Designing a minibinder against an EthD domain-containing protein

The target, an EthD domain-containing protein from leotiomyceta (possibly a single domain of it): MATERQLVCLTILSYRRAEISEQSYRDYMLNTHAPLVGKLLEKYGVLQWTMSHNTSMTRPMTDALHDEQFIYTADYHSVVQFVLPDIECFAKMQEDPFYVDNIKPDHERFADTEKSKFMVGYYTKLMEDGQFLWPVAG

The starting binder, 80 residues long: DEELEEEIADARAYLEMYEGDIQNLRNYIRKHYGVDEDGDDGVADLSAEDQEDVAYYRQLIPYIKARYDELDEELEELQQ

Co-folded model of the target and the binder:
């Protein structure tokens, strides 16, 4: 049986700058930051890229989930994830002159980068378009 | 009224972000590819990959400018 490569997921947990609204934060990330960095992510082999924004509209939705295991919520304003075949792909992108000159400064425009956190984990897709993907390939 | 002032401040901060993006893109294209943000001087001498990059980064400038102009018009309406 063929084994698939073990993918990694880089997760960035972020806060908006105090000077911009949550609506402007989300809009800028989707409509300006994304097209600024998107081709670079393609160039360096990123396989998936997703954003989840925690807004005043979505925060009350947690009330539907309340029980003894769903008591505490996190307060990040966004969670961004990249699925990569190798974390070195992202590290090489960080050395690209376009990243250094344009993407790094852009992060400072919309995010409170001093509060940002990140982690790297293994990525396994268990559900796709409503289909349970078990047993897991590889 | 306090809510209106927050909307105005938000729009101004957003416009500043667009200005920064445009400035950085212009500077990058000139520094790293040796060509201007428009025109054909020097473009044919670039590798095929670099020509694709330049074309993409060049088109971002009018894209951001159009969004800038739209928001600037909205800001003017808020201040009437």

The site is mostly helical. One stretch of the target runs from the loop residues I20 and S21 through S24, D27, Y28, N31, T32, P35, L36 and K39. Another supplies P97, F98, D101, N102, D106, R109 and F110. The binder meets them with two helices, the first contributing positions 10 to 32 and the second positions 56 to 67. Both chains have a Y28, and edits always refer to the binder.

All structures and binding outcomes here are computed predictions, not measurements. Each variant is made from the running best and compared with it.

Q: Do Y14R and Q67's introduction by R67Q affect predicted binding?

A: They seem to: predicted binding improves. Binder Y14 lies against target S24 and Y28 and hydrogen bonds to D27, while R14 keeps just the S24 contact in this model. Binder position 67 trades a salt bridge with target D27 for a hydrogen bond to T32. Arginine may suit position 14 because that acid is nearby, but neither edit is tested alone. Both enter the running best.

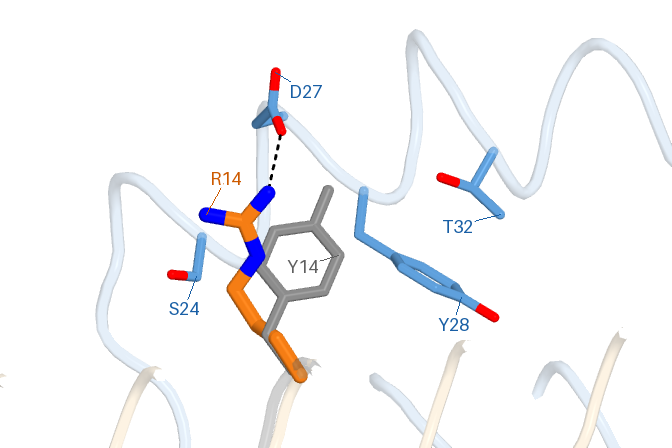
Y14R, with the old side chain in gray, the new one in orange, and target S24, D27, Y28 and T32 in blue. Throughout, dashed lines are the polar contacts of just the one model drawn; a bond that most other predictions lack is treated as absent in the text.

Q: Do D10K, L25F and Y28D improve predicted binding, or are they a liability?

A: They are a large predicted liability. The variant cannot be placed reliably on the target, so its contacts are unknown. Beforehand, binder D10 hydrogen bonds to target S21 and S24, binder L25 touches target L36 and F98, and binder Y28 covers target P97, F98 and D101. Disturbing any of these could be responsible.

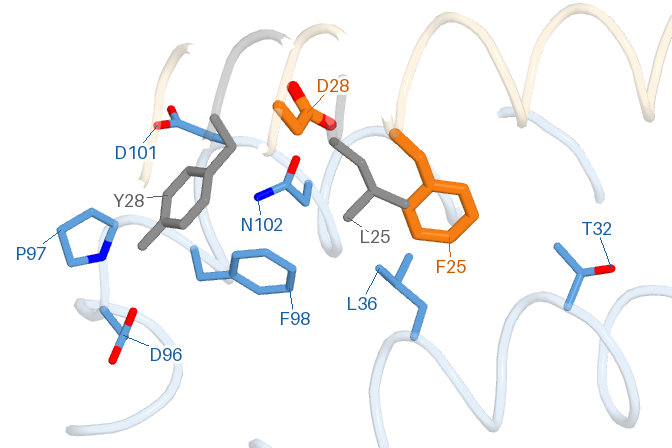
Y28D and L25F near target L36, P97, F98 and D101.

Q: With N24D and L60M, is the binder predicted to be stronger or weaker?

A: Stronger, by prediction. Binder N24 hydrogen bonds to the backbone of target D101. D24 instead forms a salt bridge with target R109 and bonds through its own backbone to N102, which binder Y28 now touches too. Binder M60 rests on target P35 and L36, as the leucine does. The new charge pair is a plausible cause, though the methionine may contribute. Both edits are carried forward.

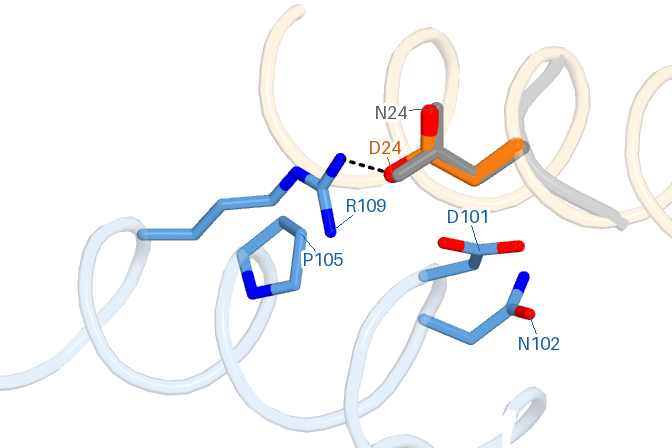
N24D with target D101, N102, P105 and R109.

Q: Are Y56F and Y63M positive, negative or null for predicted affinity?

A: Negative, most likely. Binder F56 stays against target K39 and binder M63 against target P35, but the tyrosines' hydrogen bonds to the target backbone at P35 and N31 disappear with their hydroxyls. Losing both together may be the cost in this setting.

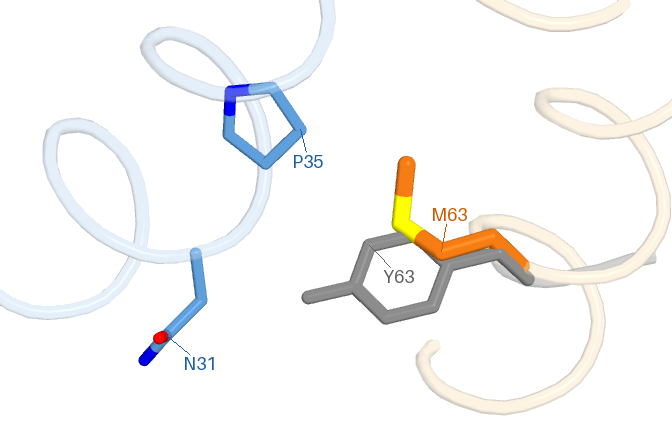
Y63M beside target N31 and P35.

Q: Do D21L and K65R raise, lower or preserve modelled binding?

A: They preserve it. Binder D21 hydrogen bonds to target Y28 and pairs with R109, but sits near the like charge of D106. Leucine exchanges all this for packing against target L36 and D106, and binder I64 loses touch with target T32. Gains and losses may cancel. Position 65 makes no lasting contact either way, and neither edit is kept.

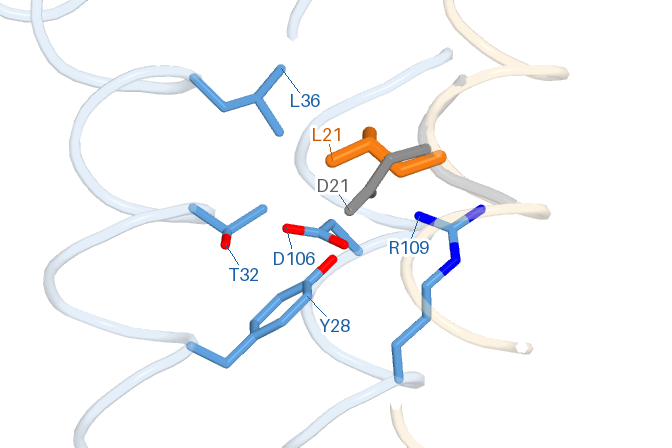
D21L among target Y28, L36, D106 and R109.

Q: Do D24E, E49V and Q67E do anything to predicted binding?

A: Yes, they weaken it greatly, and no dependable model of the complex emerges. In the running best, binder D24 pairs with target R109, binder Q67 bonds to target T32, and binder E49 only grazes target K43. A longer acid at 24 or a new charge at 67 may fit poorly, but there are no new contacts to check.

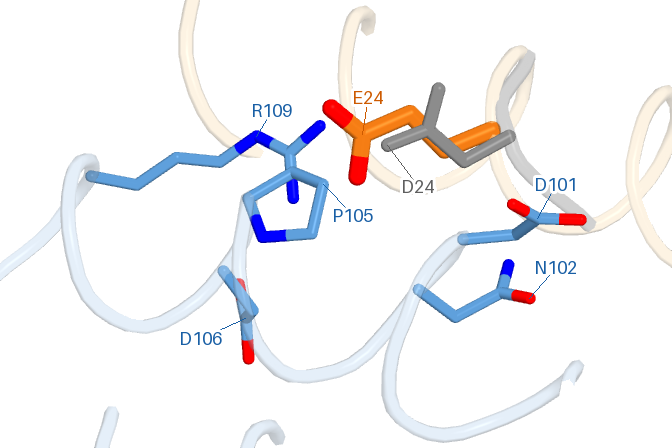
D24E, laid onto the earlier design's pose, with target N102, D106 and R109.

Q: Do M17I, Y18N and Y63S affect predicted binding?

A: They seem to: predicted binding weakens sharply. Binder I17 keeps the methionine's partners, target I20, Y28, R109 and F110. However, the small N18 cannot replace a ring lying across target Y28 and T32, and binder S63 loses target N31 and P35. The backbone bond from binder G20 to target R109 also goes. New contacts with target R17 and E19 apparently fail to compensate.

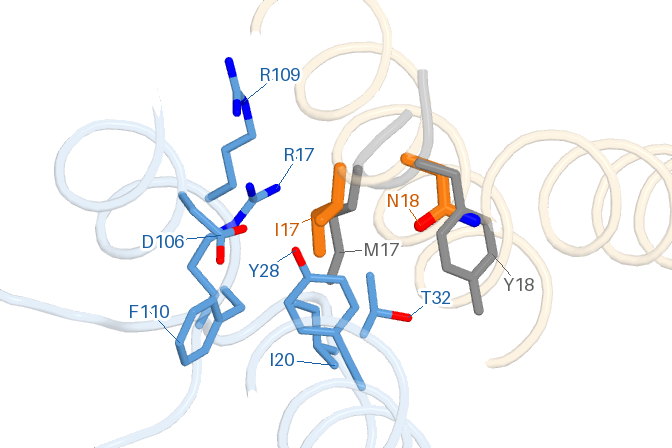
M17I and Y18N with target I20, Y28, T32, R109 and F110.

Q: Do D21F and H32N improve modelled binding, or are they a liability?

A: They are a liability in the model. Binder F21 reaches target T32 and L36 in place of the aspartate's polar contacts, while binder Y18 and L25 lose their packing on those same residues. This suggests that the ring crowds its neighbours. Binder N32 also has less hold on target P97 than histidine does.

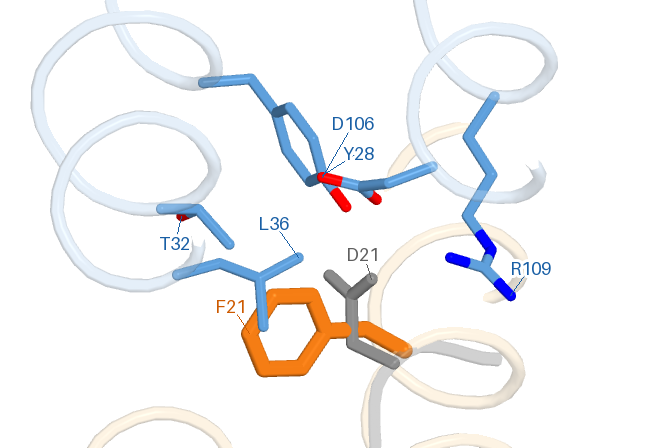
D21F among target Y28, T32, L36, D106 and R109.

Q: With D10Y, R14F and Q67E, is the binder expected to be stronger or weaker?

A: It is expected to be much weaker. The new rings lie along the target's E19 to S21 loop and nearby S24 and Y28, but the hydrogen bonds from the edited positions to target S21, S24 and T32 all vanish. Added bulk seems a poor substitute for partnering these small polar residues.

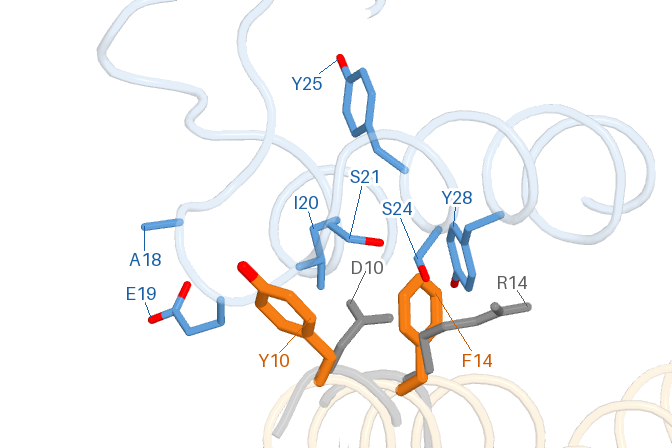
D10Y and R14F near target E19, I20, S21, S24 and Y28.

Q: Do Y28R and Y57F rate as positive, negative or null for computed affinity?

A: Strongly negative, most likely. Binder R28 still touches target P97, F98 and N102 and adds a salt bridge with D101, while binder F57 stays on target F98. Binder E49 gains a salt bridge with target K43, and binder L25 loses target F98. These contacts do not explain so large a drop, though the proline and phenylalanine patch may prefer a ring at binder position 28.

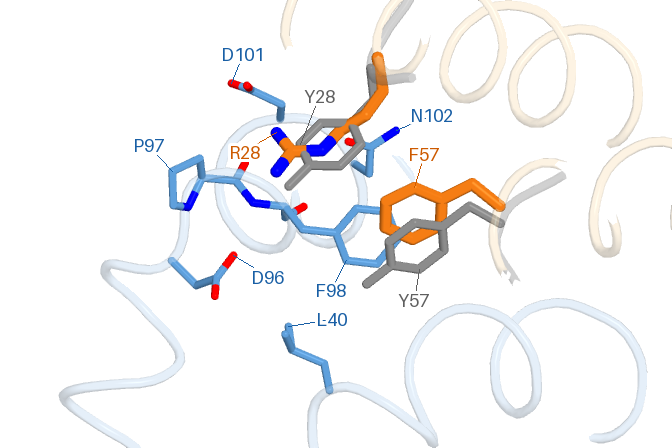
Y28R and Y57F with target P97, F98, D101 and N102.

Q: Do Y57F and M60E raise, lower or preserve predicted binding?

A: They lower it. Binder F57 again keeps target F98, but binder E60 scarcely reaches target P35 and L36, which methionine covers. A carboxylate is a poor match for those nonpolar side chains, making M60E the likelier cause, although it is not isolated.

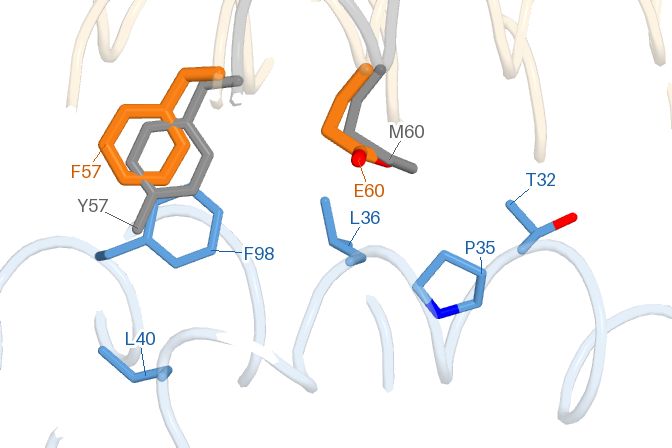
M60E and Y57F near target P35, L36 and F98.

Q: Do A13R and Y18I do anything to modelled binding?

A: Yes, they weaken it severely. Binder R13 reaches further than alanine and bonds to the backbone of target E19. Binder I18, however, loses target T32 and only brushes target Y28, and the second helix sheds some packing on target P35 and N31. Both variants that replace binder Y18 fare badly, suggesting that its ring matters.

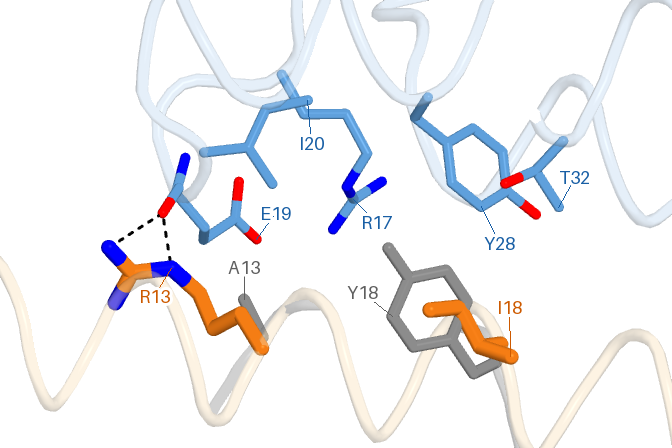
A13R and Y18I with target E19, Y28 and T32.

Q: Do D21L, Y56F and Y57A affect predicted binding?

A: They seem to: predicted binding improves. Binder L21 again replaces the aspartate's polar contacts with packing against target L36 and D106. Binder A57 largely withdraws from target F98, and binder F56, without its hydrogen bond to target P35, now touches F98 as well as K39. D21L and Y56F bring no gain in their earlier pairings, so shrinking position 57 may let the neighbouring ring settle better. All three edits join the running best.

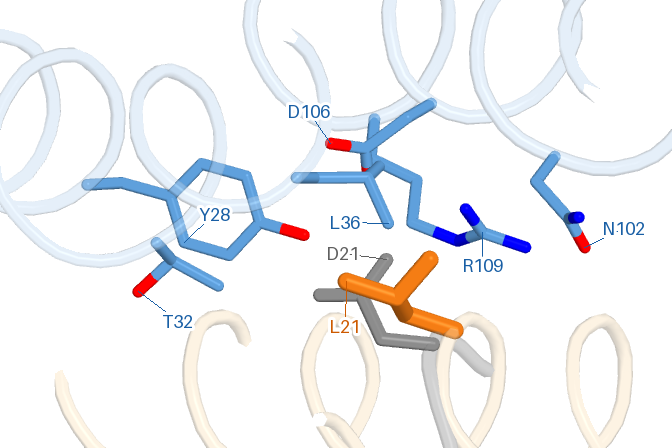
D21L with target Y28, L36, N102, D106 and R109.

Q: Do G20D, Y28V and F56L improve computed binding, or are they a liability?

A: They are a computed liability. Binder D20 keeps the backbone bond to target R109 and adds packing there. Binder V28 retains target F98 but loses P97, D101 and N102, and binder L56 loses target K39. Binder L21 and L25 also shed contacts. Thinner coverage around target F98 probably outweighs the gains.

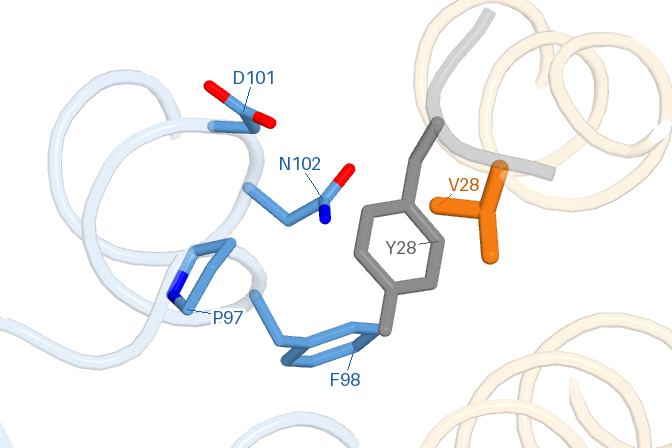
Y28V facing target P97, F98, D101 and N102.

Q: With K31Y and F56Q, is the binder predicted to be stronger or weaker?

A: Neither; the prediction is comparable to before. Binder position 31 loses a salt bridge with target D101, and binder Q56 leaves target F98 and only skims K39. New contacts from binder L25 and Y63 to target N102 and N31 may compensate, or the lost ones may matter little. The running best is unchanged.

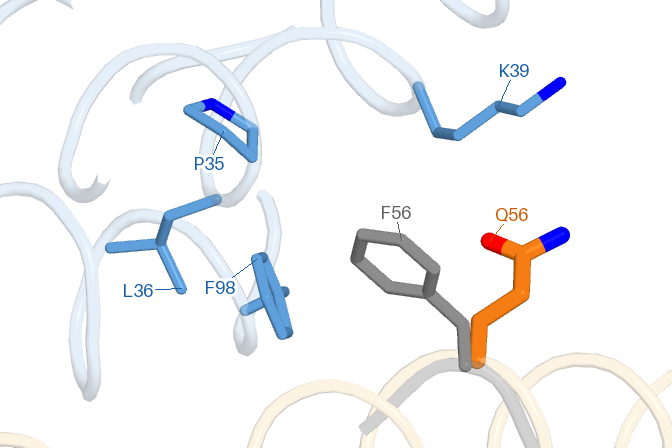
F56Q near target P35, L36, K39 and F98.

Q: Are Y28E and Y63F positive, negative or null for predicted affinity?

A: Negative, most likely. Binder E28 touches target F98 and bonds to N102, but leaves P97 and brings a negative charge close to D101. Binder H32 also loses target P97. Binder F63 stays on target P35 without the bond to the N31 backbone. Ring loss and repulsion at position 28 are plausible causes.

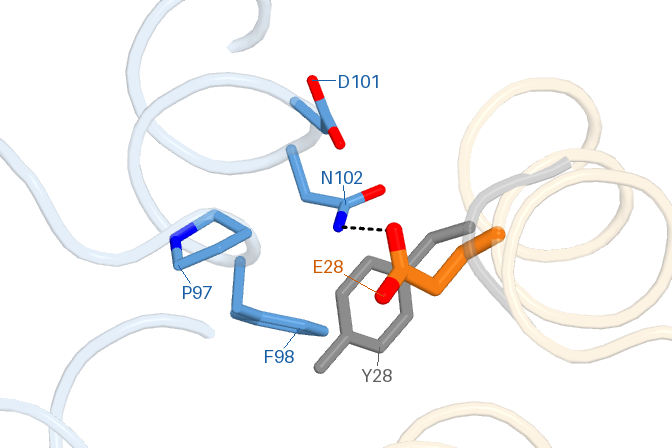
Y28E beside target P97, F98, D101 and N102.

Q: Do L25V and Y63K raise, lower or preserve modelled binding?

A: They preserve it. Binder V25 gives up leucine's packing on target F98 and N102 but bonds to N102 through its own backbone. Binder K63 keeps neither of the tyrosine's contacts with target N31 and P35, which cautions against blaming earlier losses on position 63 alone. Neither edit is kept.

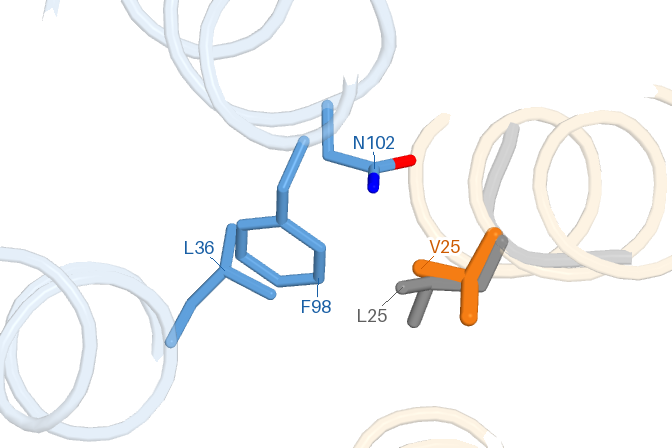
L25V with target L36, F98 and N102.

The overall best design carries Y14R, D21L, N24D, Y56F, Y57A, L60M and R67Q. It is predicted to bind far better than the start, and its interface is modelled with confidence.

Its sequence: DEELEEEIADARARLEMYEGLIQDLRNYIRKHYGVDEDGDDGVADLSAEDQEDVAFARQMIPYIKAQYDELDEELEELQQ

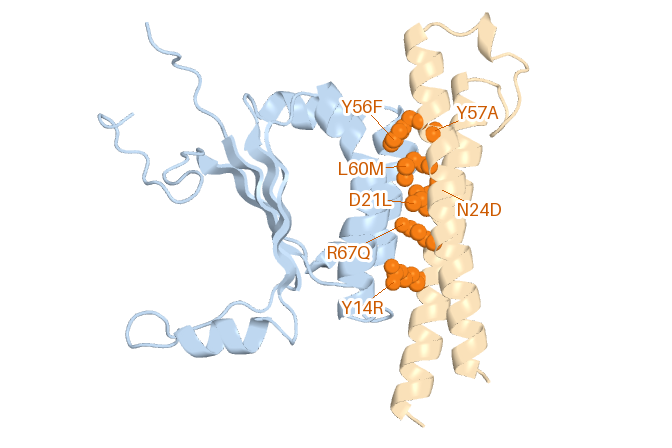
The final complex, with the target in pale blue, the binder in pale orange and side chains that differ from the start as orange spheres.

What this target wants must be inferred, since every variant combines edits. On the binder's first helix, the predictions most consistently favor two tyrosines: Y18 against target Y28 and T32, and Y28 across target P97, F98, D101 and N102. Around them, they favor medium-sized nonpolar side chains, with binder M17 at target I20 and F110, and binder L21 at target L36. The favored polar partners are binder D10 for target S21 and S24, binder R14 for target D27 (a salt bridge in the final model), and binder D24 for target R109.

On the second helix, the predictions favor nonpolar M60 over target P35 and L36, neutral Q67 bonding to target N31 and T32, and a small residue at 57 in combination with binder F56 and L21. Binder positions 25, 31, 56 and 63 tolerate some change. The predictions argue against replacing binder Y18 or Y28, giving up the hydrogen bonds of binder D10, putting a bulky ring at 21, or placing glutamate at 60 or 67.